The target is tRNA 2-thiouridine synthesizing protein C from Sinobacterium, or possibly one domain of it.

Target sequence: MTKTLLFILRHSPYQTNLSKEAIDAALAGAVFEQRIQLLFTGEGVWQAVGNQQSEAIASKSIEANLQALSLYDIEDIYIDQDSLSQRGIPPQQIALSAKCIDTELAKRLIKDCDQILSF

The starting design is an 85-residue minibinder: SIEELLKEEYPEDFELGFYSGGFIVYGFFSKEREEAKNEKIKKKALELAEELKKEFEENKDKMSDSEIAILFIKYYVKLSEIYEQ

A model of the two together, with the target as the first chain:
Amino acid sequence: MTKTLLFILRHSPYQTNLSKEAIDAALAGAVFEQRIQLLFTGEGVWQAVGNQQSEAIASKSIEANLQALSLYDIEDIYIDQDSLSQRGIPPQQIALSAKCIDTELAKRLIKDCDQILSF
Amino acid sequence: SIEELLKEEYPEDFELGFYSGGFIVYGFFSKEREEAKNEKIKKKALELAEELKKEFEENKDKMSDSEIAILFIKYYVKLSEIYEQ
């Protein structure tokens, strides 16, 4: 039976390799035919912000990660609205494939999934 | 905060994979343990957990965080199939 795996991504793509590790694990979950959901929170929201004035390598990594998710039909991509507000990031700057969610929706995601991996 | 929501839903968790800051797995055993109603099924689940522990301990120094996470997802799927019998 299909299980729902929620991946919570908490770290900046500019500081560690954890963002890539999380994406690789999420893709493997999809290969195992599980339902994959992603939630970017804290510093992890920078993984879903497009066309920022960041290093070119980091920008390419962000685009590659988002493209890989789309290729595996992973559409449940969420961004913590409070984390965006705390960082002054307007919702118009996030990737078009991602959806901003509030605390109530985040609570529902956490309660309804079967397993959570927080990176 | 998201962390407060996680602690409310999964008060017992464990940490795994401390490469580059590590990651945390929630829900791995808690839901499956609550669903275990049969000693035969419980025995199979414990045997699978020992297999996971052995594979992890033998290979952890050679594994990235994503490889460790993949190993746990693989065993979680197997465990779920056992509890559905």
């Amino acid at each position: 039976m299909t299980k729902t795996l929620l991946f919570i991504l908490r770290h900046s793509p500019y500081q560690t390799n954890l963002s890539k590790e999380a994406i690789d694990a999420a893709l493997a979950g999809a290969v195992f035919e599980q339902r994959i959901q992603l939630l970017f929170t804290g510093e992890g929201v920078w993984q879903a912000v497009g066309n920022q004035q960041s290093e070119a390598i980091a920008s390419k990594s962000i685009e590659a990660n988002l493209q890989a998710l789309s290729l595996y039909d992973i559409e449940d991509i969420y961004i913590d609205q409070d984390s965006l507000s705390q960082r002054g990031i307007p919702p118009q700057q996030i990737a078009l494939s991602a959806k901003c969610i509030d605390t109530e929706l985040a609570k529902r995601l956490i309660k309804d999934c079967d397993q959570i991996l927080s990176f | 905060s998201i962390e407060e929501l996680l602690k409310e839903e999964y008060p017992e968790d464990f940490e795994l994979g401390f490469y580059s800051g590590g990651f945390i797995v929630y829900g791995f055993f808690s839901k499956e343990r609550e669903e275990a109603k049969n000693e035969k099924i419980k025995k199979k689940a414990l045997e699978l957990a020992e297999e996971l522990k052995k594979e992890f301990e033998e290979n952890k120094d050679k594994m990235s965080d994503s490889e460790i996470a993949i190993l746990f997802i693989k065993y979680y799927v197997k465990l779920s199939e056992i509890y559905e019998q």

The site centers on the target's C-terminal strand, Q115 to F119, flanked by helices bearing E21 and F32 on one side and K107 and I110 on the other. Structures and binding effects alike are computed, not measured. Each step mutates the parent, the best binder so far, and is compared with it.

Step 1. Binder E84, in helix 4, rests against target M1. What does the shorter acid of E84D do?

Prediction: Binding is essentially unchanged, and the parent stays. D84 still touches M1 and adds a hydrogen bond to its backbone, so either length seems acceptable.

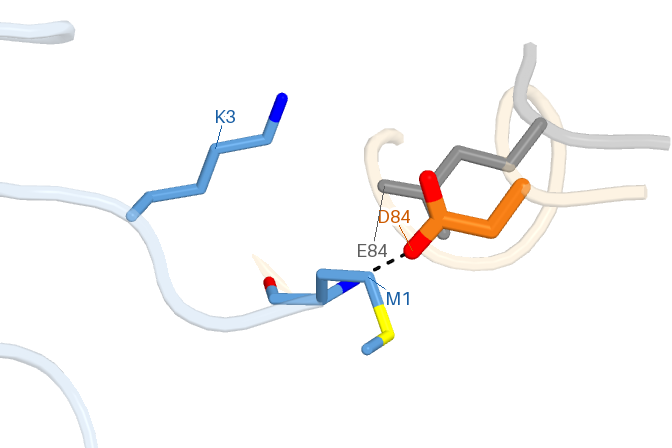
E84D beside target M1 and K3, with the old side chain gray, the new one orange and target residues blue. Each close-up shows one of several predicted models, with close polar atoms joined by dashes; the text follows the consensus of the predictions, so the two can differ.

Step 2. Binder F23, in a loop, lies against target F119. What happens when F23Y adds a hydroxyl?

Prediction: The calculation disfavors it. The variant has no reliable pose, so contacts cannot explain why, though a polar group may suit this hydrophobic spot poorly.

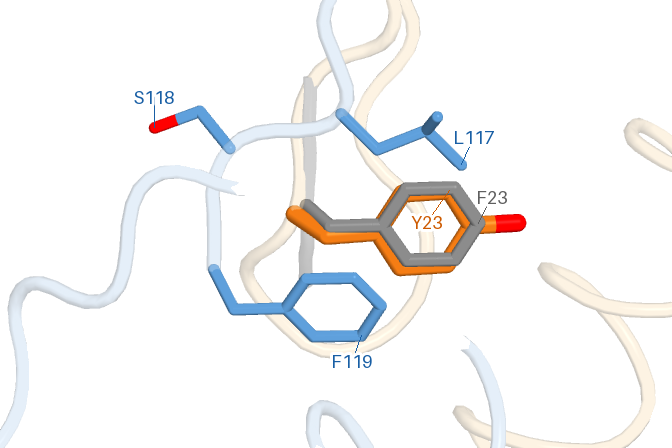
F23Y with target L117, S118 and F119.

Step 3. Binder Y76, in helix 4, touches target K3, L5, D114 and Q115 and hydrogen-bonds to the D114 backbone. How does F23L+Y76R, replacing both this ring and the one against target F119, fare?

Prediction: Predicted binding is far stronger, and this becomes the parent. L23 keeps the F119 contact. R76 gives up target L5 and D114 but still touches K3 and hydrogen-bonds to Q115. Binder K31 and E84 gain hydrogen bonds to the backbones of target K111 and M1, respectively. Flexible side chains may fit better than rings here, but neither mutation can be credited alone.

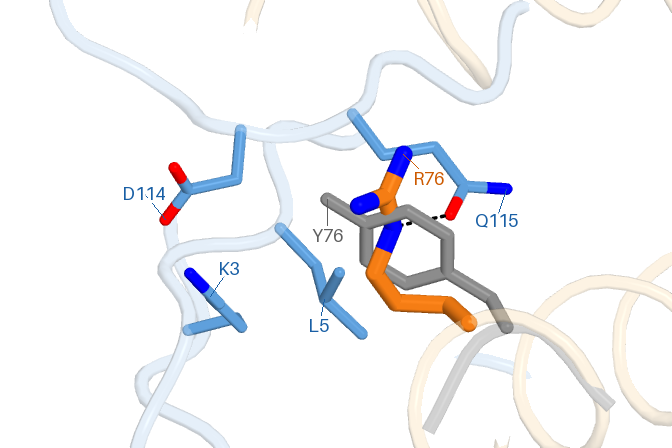
Y76R with target K3, L5, D114 and Q115.

Step 4. Binder L23 touches target F119, while Y26, in the binder's strand, lies against target I116 and pairs with its backbone. What follows from L23P+Y26L?

Prediction: The pair is predicted to diminish binding sharply. Both residues keep their partners, but binder G22 loses its backbone hydrogen bond to target R10, and helix 1 loses contact with target D80 and A106. Proline may distort the approach to the strand, or leucine may fill less space than the ring.

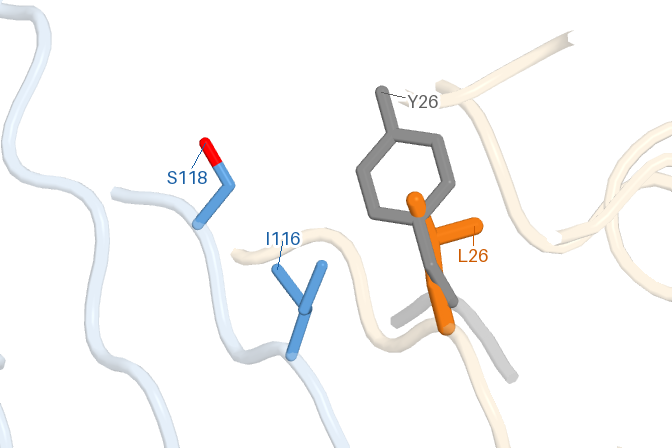
Y26L with target I116 and S118.

Step 5. Binder L5, in helix 1, meets target A106, K107 and I110. Binder D65, in helix 4, touches target L18, E21 and F119, its backbone hydrogen-bonding to E21. Does L5I+D65N matter?

Prediction: It is predicted to be harmless but no improvement, so the parent stays. I5 loses A106 and N65 loses F119. N65 adds a hydrogen bond to E21 while binder S64 and S66 lose theirs, possibly an even trade.

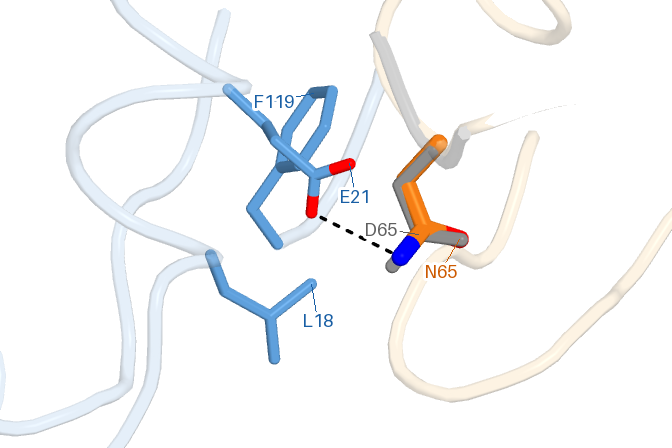
D65N with target L18, E21 and F119.

Step 6. In helix 4, binder S66 hydrogen-bonds to target E21, while R76 touches target K3 and hydrogen-bonds to Q115. What is the effect of S66Q+R76A?

Prediction: This is expected to be a much weaker binder. Q66 has no lasting target contact, A76 merely touches Q115, and binder K31 loses its hydrogen bonds to the target backbone. Binder D65 also ends up near the like-charged target D24. Loosening both polar anchors probably hurts, though their shares are unknown.

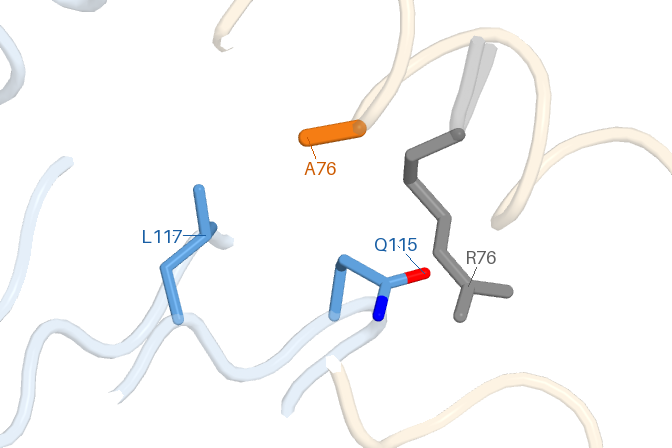
R76A with target Q115 and L117, the old binder laid onto the new pose.

Step 7. Binder E51, in helix 3, makes no persistent target contact. What comes of reversing its charge with E51K?

Prediction: The calculation is indifferent, and the parent stands. K51 also stays off the target, presumably too distant for its charge to count.

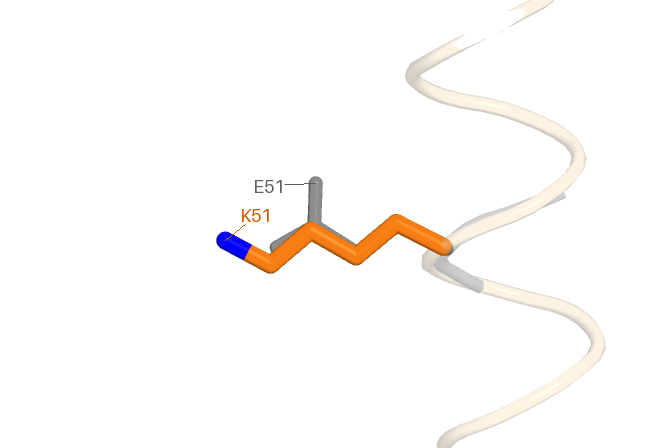
E51K, with no target residue close enough to draw.

Step 8. Binder E9, in helix 1, lies against target I110 and K111, and D65 against target L18, E21 and F119. Where does E9L+D65N leave the design?

Prediction: Predicted binding holds about level, so neither mutation is kept. L9 only grazes I110 and K111, while N65 again loses F119 and adds a hydrogen bond to E21. Extra hydrophobicity at position 9 seems to find little to bury.

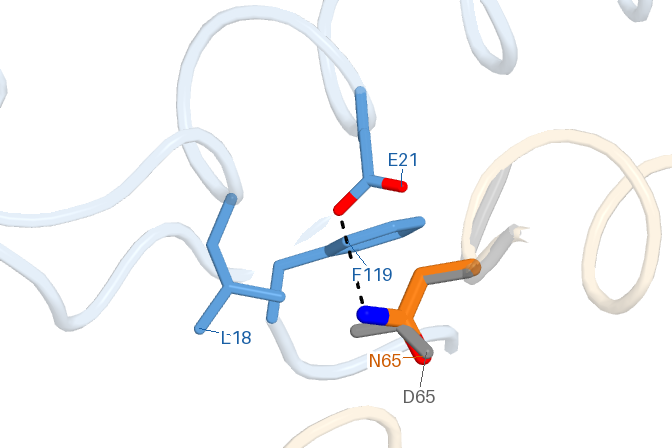
D65N with target L18, E21 and F119.

Step 9. Binder G17 sits in a loop with no regular target contact. What if G17V gives it a side chain?

Prediction: The mutation is predicted to be harmful. V17 makes no lasting contact either, so the interface offers no explanation. The loop may need backbone angles that glycine adopts more easily than branched valine.

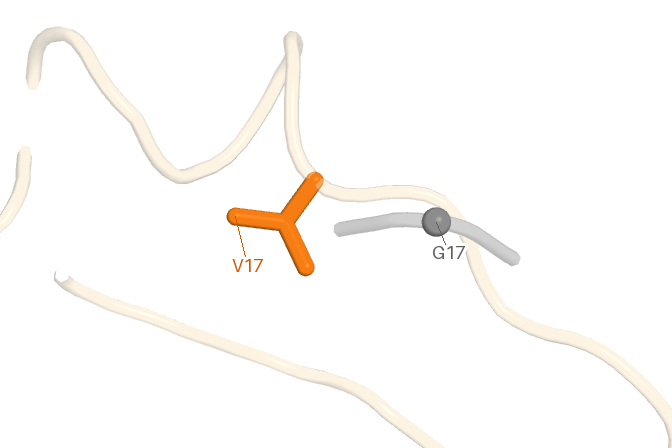
G17V, with no target residue near enough to show.

Step 10. Binder I24 and Y26 pair their backbones with target S118 and I116, respectively, and the Y26 ring touches I116. How does the strand take I24Y+Y26F?

Prediction: Predicted binding is weaker. The pairing and ring contact survive, but helix 1 trades contacts with target D80 and A106 for another with I110, and binder D65 loses its backbone hydrogen bond to target E21. Added bulk at 24 or the missing hydroxyl at 26 may shift how the binder sits.

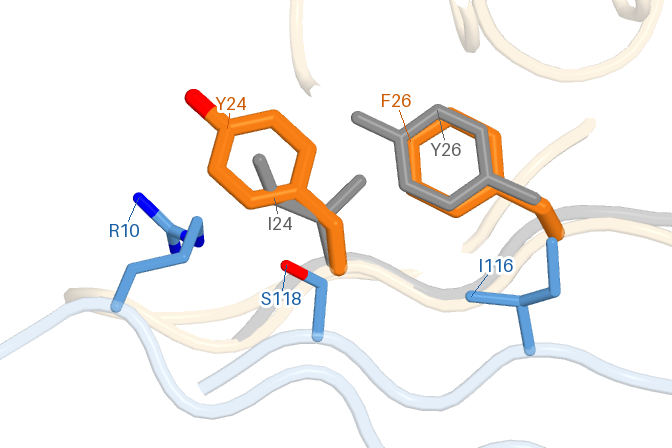
I24Y+Y26F with target R10, I116 and S118.

Step 11. Binder F28, in helix 2, and F72, in helix 4, only brush target Q115. What does F28L+F72M bring?

Prediction: The pair is disfavored by the calculation. Both replacements still skim Q115, but binder S64 and S66 lose their hydrogen bonds to target E21. The rings may support the binder's own fold, and through it these distant contacts.

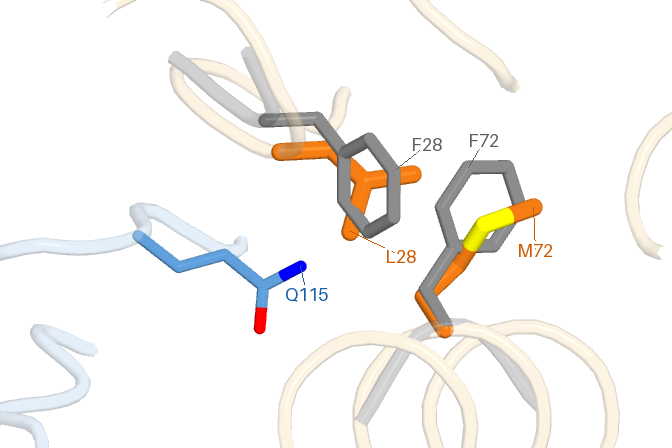
F28L+F72M with target Q115.

Step 12. Binder E32, in helix 2, forms a salt bridge with target K3. What happens when E32L removes the charge?

Prediction: E32L is predicted to boost binding and joins the parent. L32 has no consistent target contact, but binder F28 now rests on target Q115 and K31 on target D114. Binder V25 loses Q115, and K31 its bond to the target K111 backbone. Leucine may settle helix 2 more favorably, outweighing a salt bridge that water could weaken.

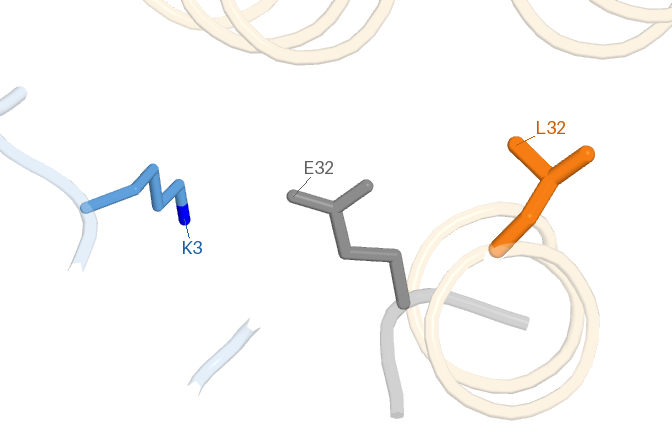
E32L with target K3.

Step 13. Binder G17 remains out of steady contact with the target. How does G17V fare in this new parent?

Prediction: It is again expected to be a weaker binder. V17 stays off the target, yet binder I73 loses target F7 and L117, and binder E35 comes near the like-charged target D114. This fits an indirect effect through the loop's shape.

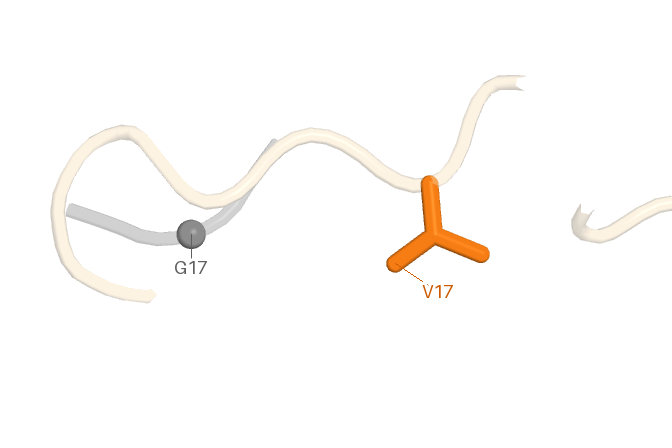
G17V, the old binder laid onto the new pose, with no target residue in drawing range.

Step 14. Binder L5 still meets target A106, K107 and I110. What does L5I do alone?

Prediction: Predicted binding is about the same, and leucine stays. I5 keeps K107 and I110 but loses A106, suggesting that this contact is dispensable.

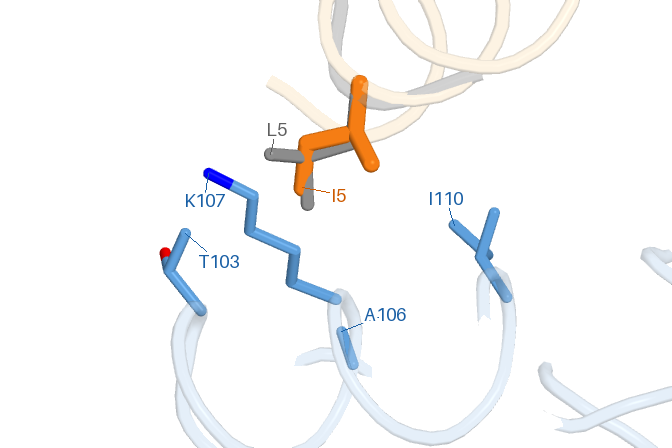
L5I with target T103, A106, K107 and I110.

Step 15. Binder I2, in helix 1, touches target L39, T41 and D80, while A69, in helix 4, touches target F119. What does enlarging both with I2Y+A69I do?

Prediction: The calculation strongly disfavors it. No dependable pose emerges, so there are no new contacts to read. Crowding at either position is plausible.

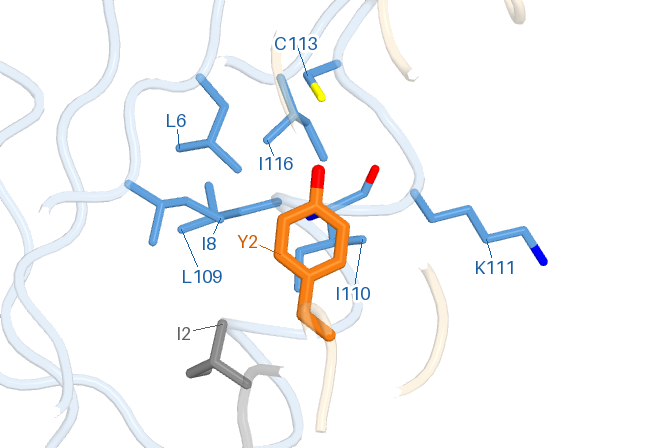
I2Y near target I8, I110 and I116, the variant laid onto the earlier design's pose.

Step 16. Neither binder L32, in helix 2, nor E57, in helix 3, holds a target contact. What results from L32E+E57L?

Prediction: The pair is predicted to be very harmful. E32 regains its salt bridge with target K3 and L57 stays off the target, while binder Y10, Y26 and F28 lose contact with target I110, S118 and Q115, respectively. Undoing step 12 probably explains part of the drop, and E57L may add to it.

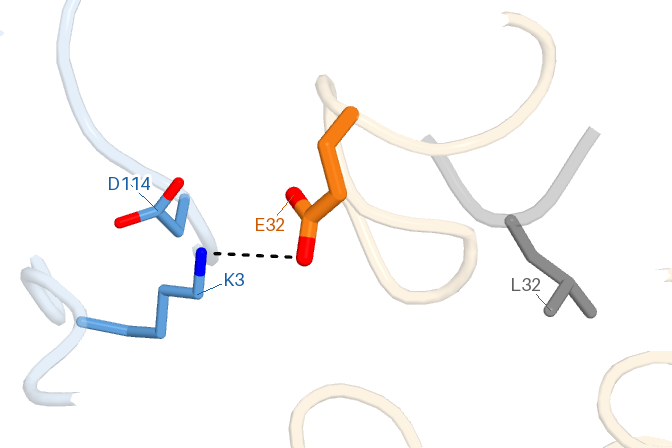
L32E with target K3 and D114, the old binder laid onto the new pose.

The best design overall comes from step 12 and carries F23L+E32L+Y76R. Its modelled interface is confident, and its predicted binding is far stronger than the starting design's.

Final sequence: SIEELLKEEYPEDFELGFYSGGLIVYGFFSKLREEAKNEKIKKKALELAEELKKEFEENKDKMSDSEIAILFIKYRVKLSEIYEQ

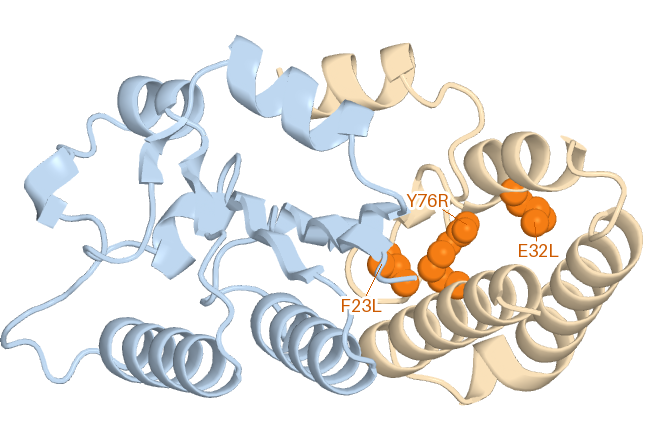
The final complex, target pale blue and binder pale orange, with side chains that differ from the start as orange spheres.

What does this target want? The predictions favor a binder strand whose I24 and Y26 pair with target S118 and I116, with hydrophobic packing on both sides. Binder L5, L6 and Y10 gather around target I110, with leucine or isoleucine acceptable at 5. Binder L23 and the small A69 meet target F119, while I70, I73 and V77 cover the patch around target A28 and F32. At the edges, the favored design offers target E21 hydrogen bonds from S64, S66 and the D65 backbone, and sets the long, polar R76 against target K3 and Q115.

The predictions also favor leucine over glutamate at binder position 32, despite the lost salt bridge, and glycine over valine at 17. They argue against tyrosine at 23 and, as pairs, against enlarging 2 and 69, replacing the rings at 28 and 72, S66Q+R76A, L23P+Y26L and I24Y+Y26F.